The starting design is an 86-residue helical minibinder with no confident placement on its target, the peptidyl-prolyl isomerase Pin1. Every structure and outcome here reflects how a prediction model sees the interface, and none comes from a laboratory measurement.

Target: MDLPENWIVRHSRTYNKDYYYNTVTNESRWDAPVLKGELERVRASHLLIKSRESRRPSSWREEHITRSKEEALKILTDFQHKIESGQETLSALATNYSDCTSAKRGGDLGYFERGQMQKPFEEATFALQVGELSKPVWTDSGVHLILRTA

Starting binder: GEEEEEEEEVVLSEIARELARETLERMEAFIREAAARGRVRNPPEAVLAAQELYRRIFGDLDVPPQERLARLRRAFRRLKRRLGVR

Predicted structure:
């Protein structure tokens, strides 16, 4: 793995995970430092469907979310098909159906860097090309469709 | 218009993210300073723990960005009390 000058990989026995360490500044990071010319930030929109197992099973749409994870995934997959077929846009569906407060903005989250979002969400988003829609992505919040917009 | 209001909200969200990153950097510096005084047993892992806390709080998309920032700032105040660096 190519790392910037003064960065090495170390292993945390406590977390049983590798991390990056700067031998000059003594900084530690879970994520590899960004190399010159690498993608530093992305912009994305998302649509979130919660389940009763979500960290907070409540939203602006529904005070007590009772649907199962399986039901949440089915709902999201139906939306995925509509977006992929051109019947709907993620923005329109997120406005009406997303359990996230970003629904007010069509699901738009603005720009973010690595380290700022839950890891599965981050990994999925940074793997997308601009304009690409993700497959369903699970986090502690629920299940997401993610559209990278910049 | 509504489109201009939506763009303004996105800009405010980006500002909250920038302030949250700054807060995390201050937490990390505080931990390293406390470590230099012998108050932190494993400084690299303590910094990594702060990063996990940051992701848990600020990566929580269910919560508005301003509230996420407020929660992070409260967590930093608790950290300062626990480590007691003077």
């Amino acid at each position: 793995m190519d790392l910037p000058e003064n960065w090495i990989v170390r292993h945390s026995r406590t977390y049983n995970k590798d991390y990056y360490y700067n031998t000059v500044t003594n900084e530690s990071r879970w994520d590899a430092p960004v190399l010159k010319g690498e993608l530093e930030r992305v912009r994305a929109s998302h649509l979130l469907i919660k389940s009763r197992e979500s960290r907070r099973p409540s939203s602006w749409r529904e005070e007590h979310i009772t649907r199962s994870k399986e039901e949440a995934l089915k709902i999201l997959t139906d939306f995925q098909h509509k977006i992929e077929s051109g019947q709907e846009t993620l923005s329109a569906l997120a406005t009406n159906y997303s359990d996230c407060t970003s629904a007010k903005r069509g699901g738009d989250l603005g720009y973010f860097e690595r380290g700022q979002m839950q890891k599965p969400f981050e990994e999925a988003t940074f793997a997308l090309q601009v304009g690409e829609l993700s497959k369903p992505v699970w986090t502690d919040s629920g299940v997401h469709l993610i559209l990278r917009t910049a | 218009g509504e489109e201009e209001e939506e763009e303004e909200e996105v800009v405010l969200s980006e500002i909250a993210r920038e302030l949250a990153r700054e807060t995390l950097e201050r937490m990390e510096a505080f931990i390293r300073e406390a470590a230099a005084r012998g108050r932190v047993r494993n400084p690299p892992e303590a910094v990594l723990a702060a990063q996990e806390l940051y992701r848990r709080i600020f990566g929580d998309l269910d919560v508005p960005p301003q509230e996420r920032l407020a929660r992070l700032r409260r967590a930093f105040r608790r950290l300062k009390r626990r480590l007691g660096v003077r």

Each trial makes swaps in the binder and is compared with the parent sequence, the best design up to that point.

## Trial 1

Q: What do Arg17→His in helix 1 and Asp62→Asn in a loop do?

A: The pair underperforms in silico. Both swaps give up a full charge, but neither parent nor variant docks confidently, so no contact explains the drop.

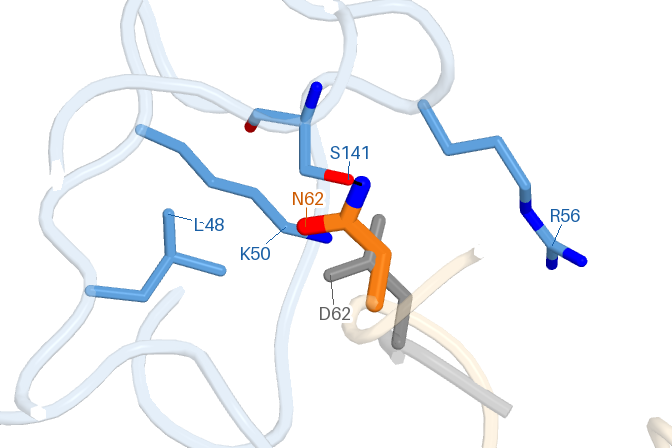
Asp62→Asn with target Leu48, Lys50 and Arg56; in the close-ups, old side chains are gray, new ones orange and target residues blue. Here and below, any dashes link polar atoms that lie close in one sampled model; a bond that most other predictions lack is treated as absent in the text.

## Trial 2

Q: How do Leu48→Val in helix 2 and Asp60→Tyr in a loop fare?

A: By the model, binding becomes less likely. A hydrophobic side chain shortens and an acid turns aromatic, while the placement stays uncertain.

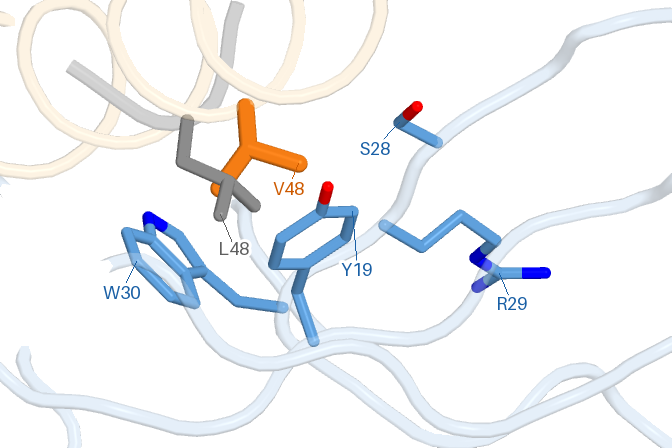
Leu48→Val with target Tyr19, Ser28, Arg29 and Trp30.

## Trial 3

Q: What follows from Glu14→Arg in helix 1 with Pro44→Asp in helix 2?

A: The variant underperforms in silico. It reverses one charge and replaces proline's rigid ring with an acid, and there are no reliable contacts to show which matters.

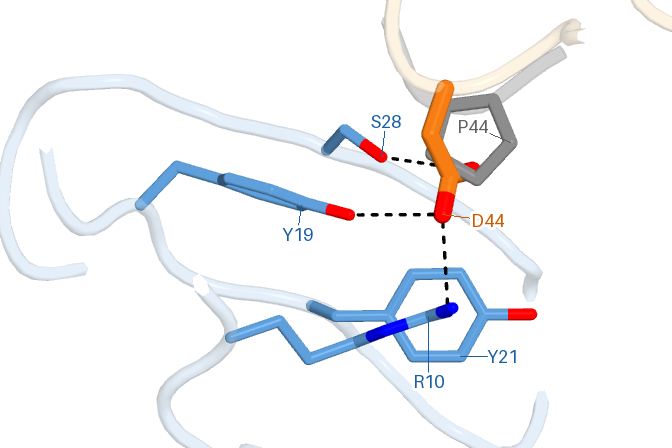
Pro44→Asp with target Arg10, Tyr19, Tyr21 and Ser28.

## Trial 4

Q: And Glu14→Lys with Arg56→Ile in helix 2?

A: This design is less likely to bind, by the model, and remains unplaced. Both variants with a positive residue at position 14 fall behind, though each carries a second swap.

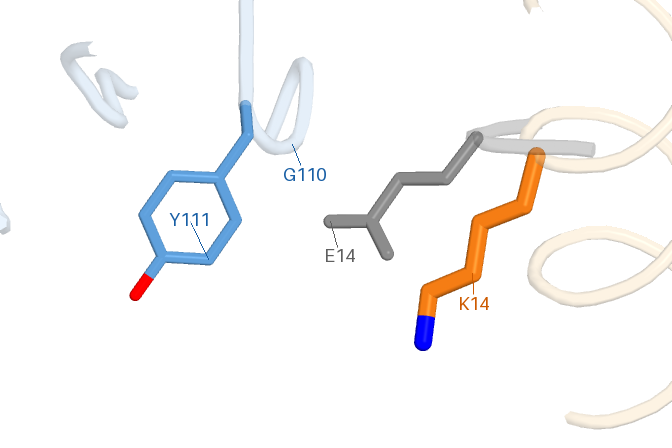
Glu14→Lys with target Gly110 and Tyr111.

## Trial 5

Q: What does Arg32→Gln in helix 1 do alone?

A: It performs about as well as the parent sequence in silico. Glutamine stays polar while dropping the charge. With neither version clearly docked, the tie reveals little about this position.

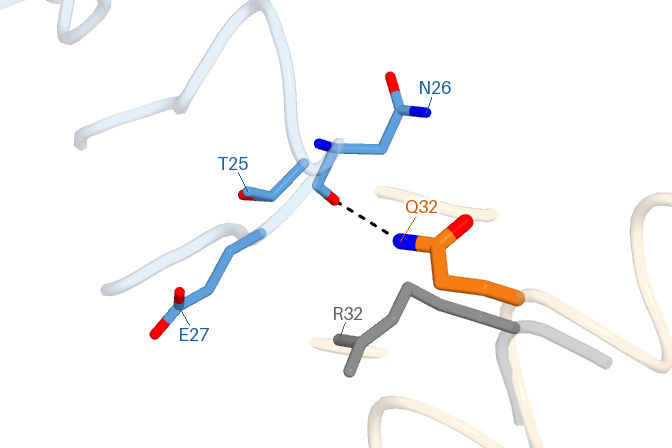
Arg32→Gln with target Thr25, Asn26 and Glu27.

## Trial 6

Q: How do Arg56→Phe and Asp62→Tyr fare together?

A: They make binding less likely, by the model. Aromatic rings can bury a lot of surface, but trading two charges for rings yields no dependable interface here.

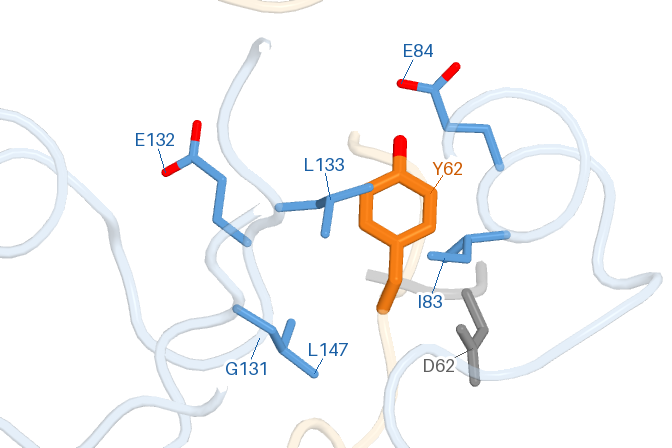
Asp62→Tyr, with the old binder laid onto the new pose, beside target Ile83, Glu84, Leu133 and Leu147.

## Trial 7

Q: What about Val10→Arg in helix 1 with Arg55→Glu in helix 2?

A: In silico, the combination underperforms. One helix gains a positive charge and the other has a charge reversed. The docking stays unresolved, leaving the cause open.

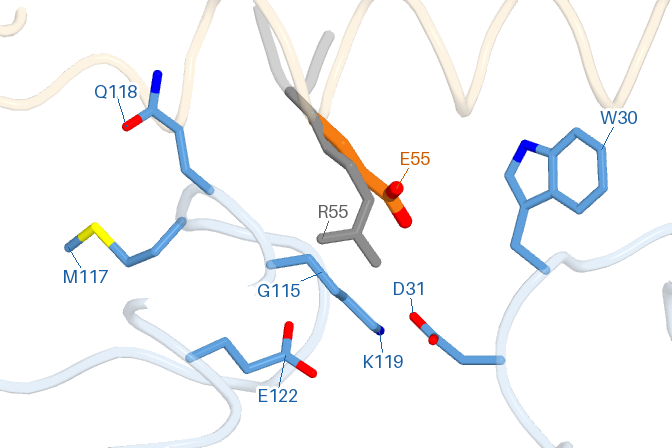
Arg55→Glu with target Asp31, Lys119 and Glu122.

## Trial 8

Q: What is the effect of Arg21→Tyr in helix 1?

A: The model rates it less likely to bind. As the only swap, it accounts for the drop, perhaps through the lost charge or flexibility, though no trustworthy contacts support either reading.

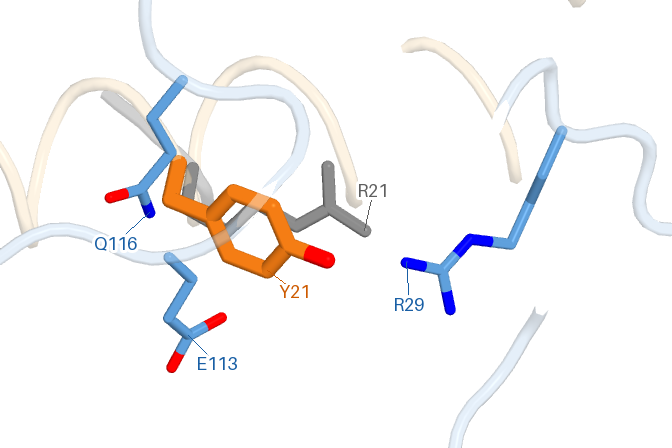
Arg21→Tyr with target Arg29, Glu113 and Gln116.

## Trial 9

Q: How does helix 2 take Glu45→Arg and Phe58→Ile?

A: The result underperforms in silico. A charge flips and a flat ring becomes a branched side chain, without settling where the binder sits.

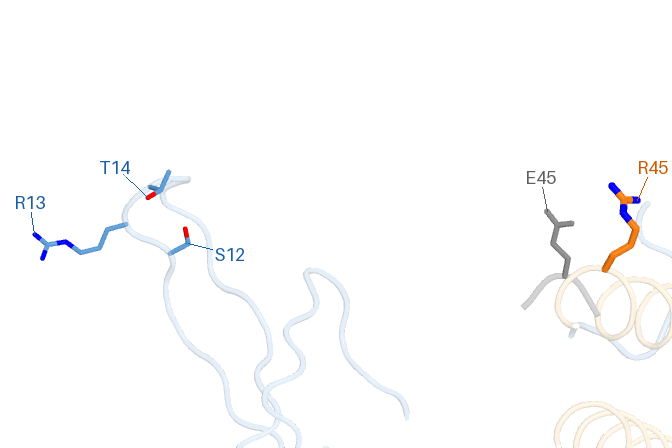
Glu45→Arg with target Ser12, Arg13 and Thr14.

## Trial 10

Q: What happens with Glu14→Leu by itself?

A: Binding is less likely, by the model, and the placement is still unclear. Leucine, like arginine and lysine, lacks a carboxylate, which hints that the acid is useful here.

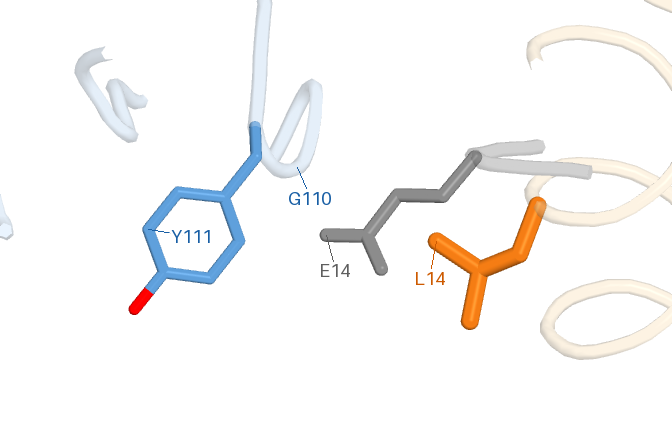
Glu14→Leu with target Gly110 and Tyr111.

## Trial 11

Q: What comes of Glu45→Lys with Leu48→Gln?

A: The two underperform in silico. Position 45 again turns positive and position 48 becomes polar. Without a defined interface, their effects cannot be separated.

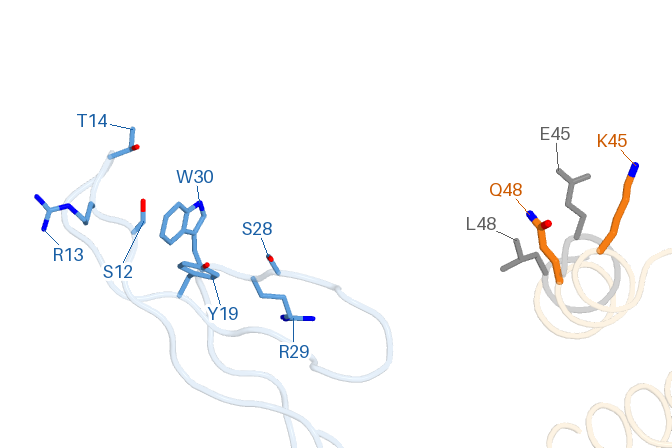
Leu48→Gln and Glu45→Lys with target Ser12, Thr14, Tyr19 and Trp30.

## Trial 12

Q: What do Thr23→Ile in helix 1 and Glu52→Ile in helix 2 bring?

A: The design is more likely to bind, by the model, and becomes the parent sequence. It now has a defined placement, with Ile52 against the target's Tyr15 and Trp30. These aromatic rings plausibly suit a hydrophobic neighbor better than a glutamate, whose charge is costly to bury. Ile23 makes no consistent target contact, but it could act within the binder, so neither swap earns sole credit.

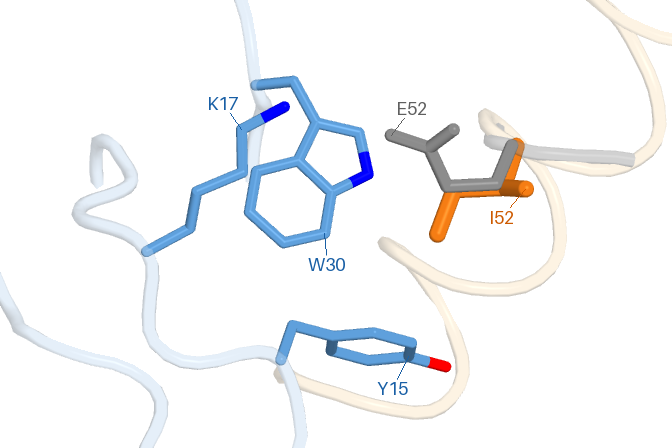
Glu52→Ile with target Tyr15, Lys17 and Trp30.

## Trial 13

Q: How do Tyr54→Leu and Arg56→Asn in helix 2 compare?

A: They underperform in silico, and the docking turns uncertain. In the parent, Tyr54 rests on target Gln116, while binder Arg56 forms a backbone hydrogen bond with target Arg55 despite their like charges. Asparagine should ease that repulsion, so the lost tyrosine ring is a plausible cause, though it is not tested alone.

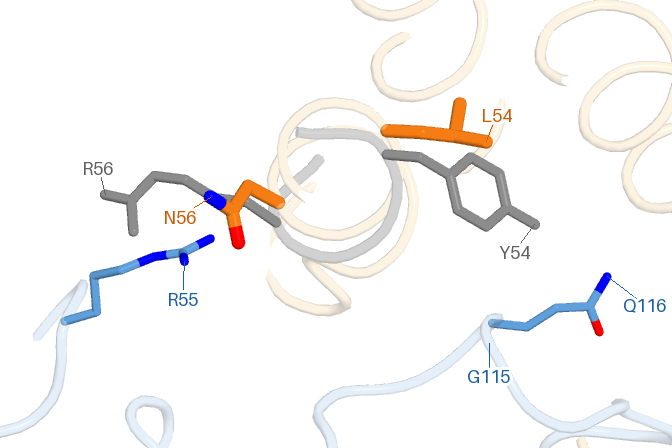
Arg56→Asn and Tyr54→Leu, laid onto the parent's pose, with target Arg55, Gly115 and Gln116.

## Trial 14

Q: What does Glu14→Phe do?

A: It leaves the design less likely to bind, by the model. Glu14 lies against target Gly110 and Tyr111 and hydrogen-bonds to the Tyr111 backbone, whereas the variant has no reliable placement. None of the four replacements tried can accept a hydrogen bond as glutamate does, which may explain why all fall short.

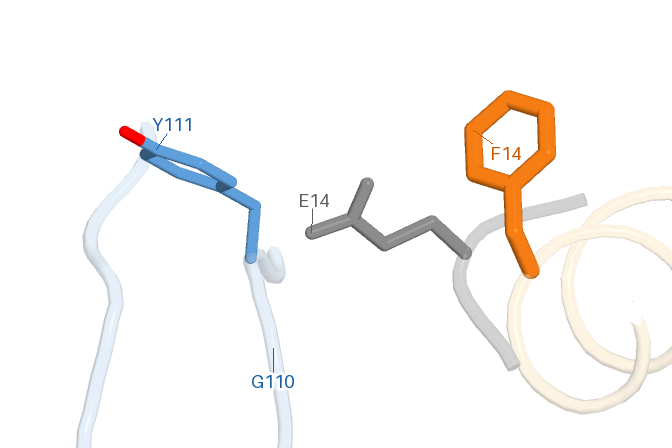
Glu14→Phe with target Gly110 and Tyr111.

## Trial 15

Q: And Asp62→Trp in the loop?

A: This underperforms by a wide margin in silico. Asp62 touches target Lys50 and forms a salt bridge with it. With bulky, neutral tryptophan, the binder no longer docks convincingly. The negative charge probably matters, consistent with the earlier paired swaps to asparagine and tyrosine.

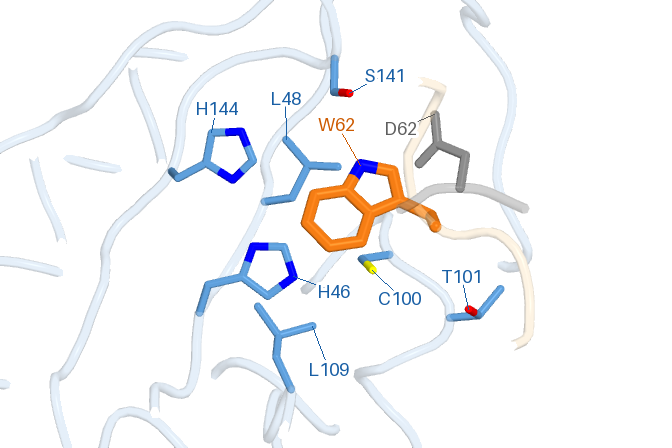
Asp62→Trp, laid onto the parent's pose, with target His46, Leu48, Cys100 and Leu109.

## Trial 16

Q: What results from Leu48→Lys with Asp60→Glu?

A: The model finds binding less likely, and the placement loses definition. Binder Leu48 nestles among target Tyr19, Ser28, Arg29 and Trp30, with a backbone hydrogen bond to Trp30. Asp60 touches target Arg55 and makes a salt bridge with it. Lysine brings a charge into a largely aromatic patch, which seems more disruptive than lengthening an acid, but either could contribute.

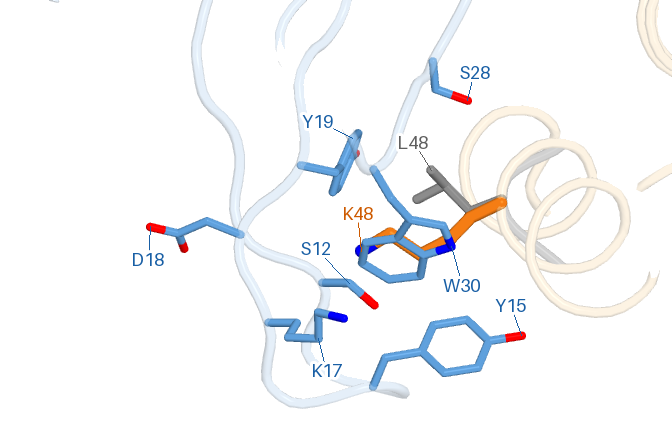
Leu48→Lys, laid onto the parent's pose, with target Tyr15, Tyr19, Ser28 and Trp30.

## Trial 17

Q: How do Glu8→Leu and Ser13→Glu in helix 1 fare?

A: They greatly outperform the parent in silico and are carried forward. Local contacts do not explain it: position 8 has no lasting target contact before or after, and position 13 only grazes target Arg105 either way.

Elsewhere, binder Arg32 meets target Asn26, Tyr54 gains a hydrogen bond to target Gln116, and Asp60 gains a salt bridge to target Arg56. Binder Glu9 stops packing against target Arg105, and target Arg55 loses its packing with Asp60 and its backbone hydrogen bond with binder Arg56. Glutamate favors helices more than serine does, so an indirect effect is possible.

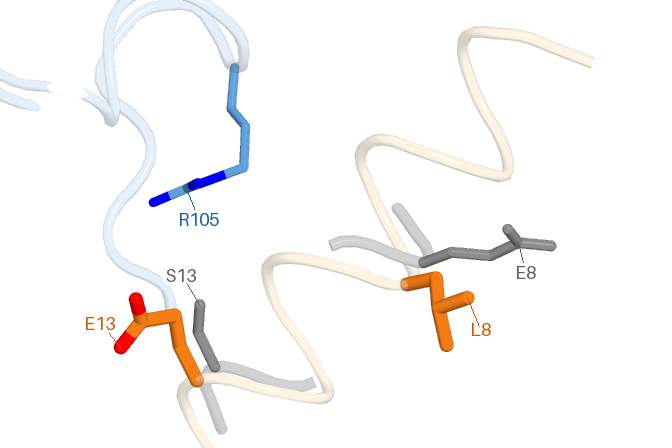
Ser13→Glu and Glu8→Leu with target Arg105.

## Trial 18

Q: What does Phe58→Met in helix 2 do?

A: It makes binding far more likely, by the model, and is kept. Phe58 only brushes target Gln116, whereas Met58 packs against it. Binder Arg55 also gains contact with target Lys119, while Val10 loses contact with target Asp108. Flexible, unbranched methionine may fit where a rigid ring cannot. Branched isoleucine brought no gain in trial 9, albeit with another swap and an unplaced parent.

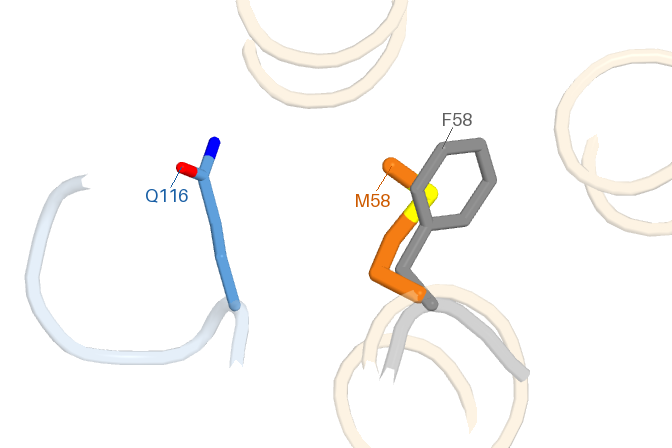
Phe58→Met with target Gln116.

## What Pin1 wants from a binder

The best design carries Glu8→Leu, Ser13→Glu, Thr23→Ile, Glu52→Ile and Phe58→Met. It far outperforms the start in silico and has a confidently predicted interface.

Final binder: GEEEEEELEVVLEEIARELAREILERMEAFIREAAARGRVRNPPEAVLAAQILYRRIMGDLDVPPQERLARLRRAFRRLKRRLGVR

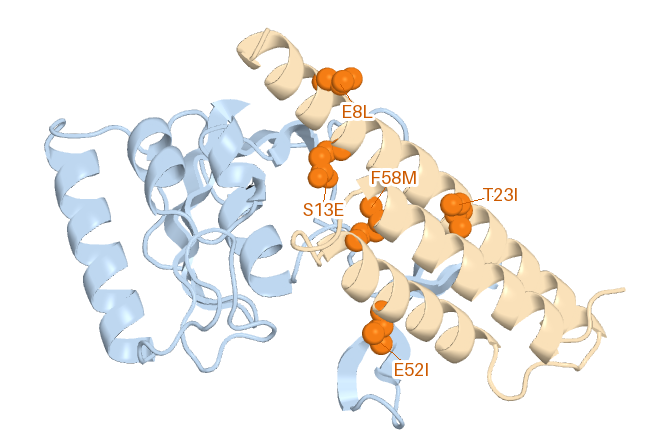
The whole final complex, with the target pale blue, the binder pale orange and side chains that differ from the start as orange spheres.

The predictions favor a hydrophobic stretch on helix 2, with Pro44, Leu48 and Ile52 covering the target's Tyr15, Tyr19, Tyr21 and Trp30. Further along, they favor a hydrogen-bonding ring at 54 and a flexible methionine at 58, both against target Gln116, which binder Arg17 and Gly59 also engage.

Polar partners complete the modelled interface. Binder Glu14 bonds to the target's Tyr111 backbone, and Glu45 to target Ser12 and Thr14. Acids at 9 and 62 meet the target's Lys104/Arg105 and Lys50/Arg56 pairs, respectively. Arginines at 21 and 55 answer target Glu113 and Asp31/Glu122, respectively.

Single swaps argue against hydrophobic residues at 14, tyrosine at 21 and especially tryptophan at 62. Paired swaps suggest, less firmly, avoiding positive charge at 45, a shorter or polar residue at 48, and loss of the ring at 54 or the arginine at 55.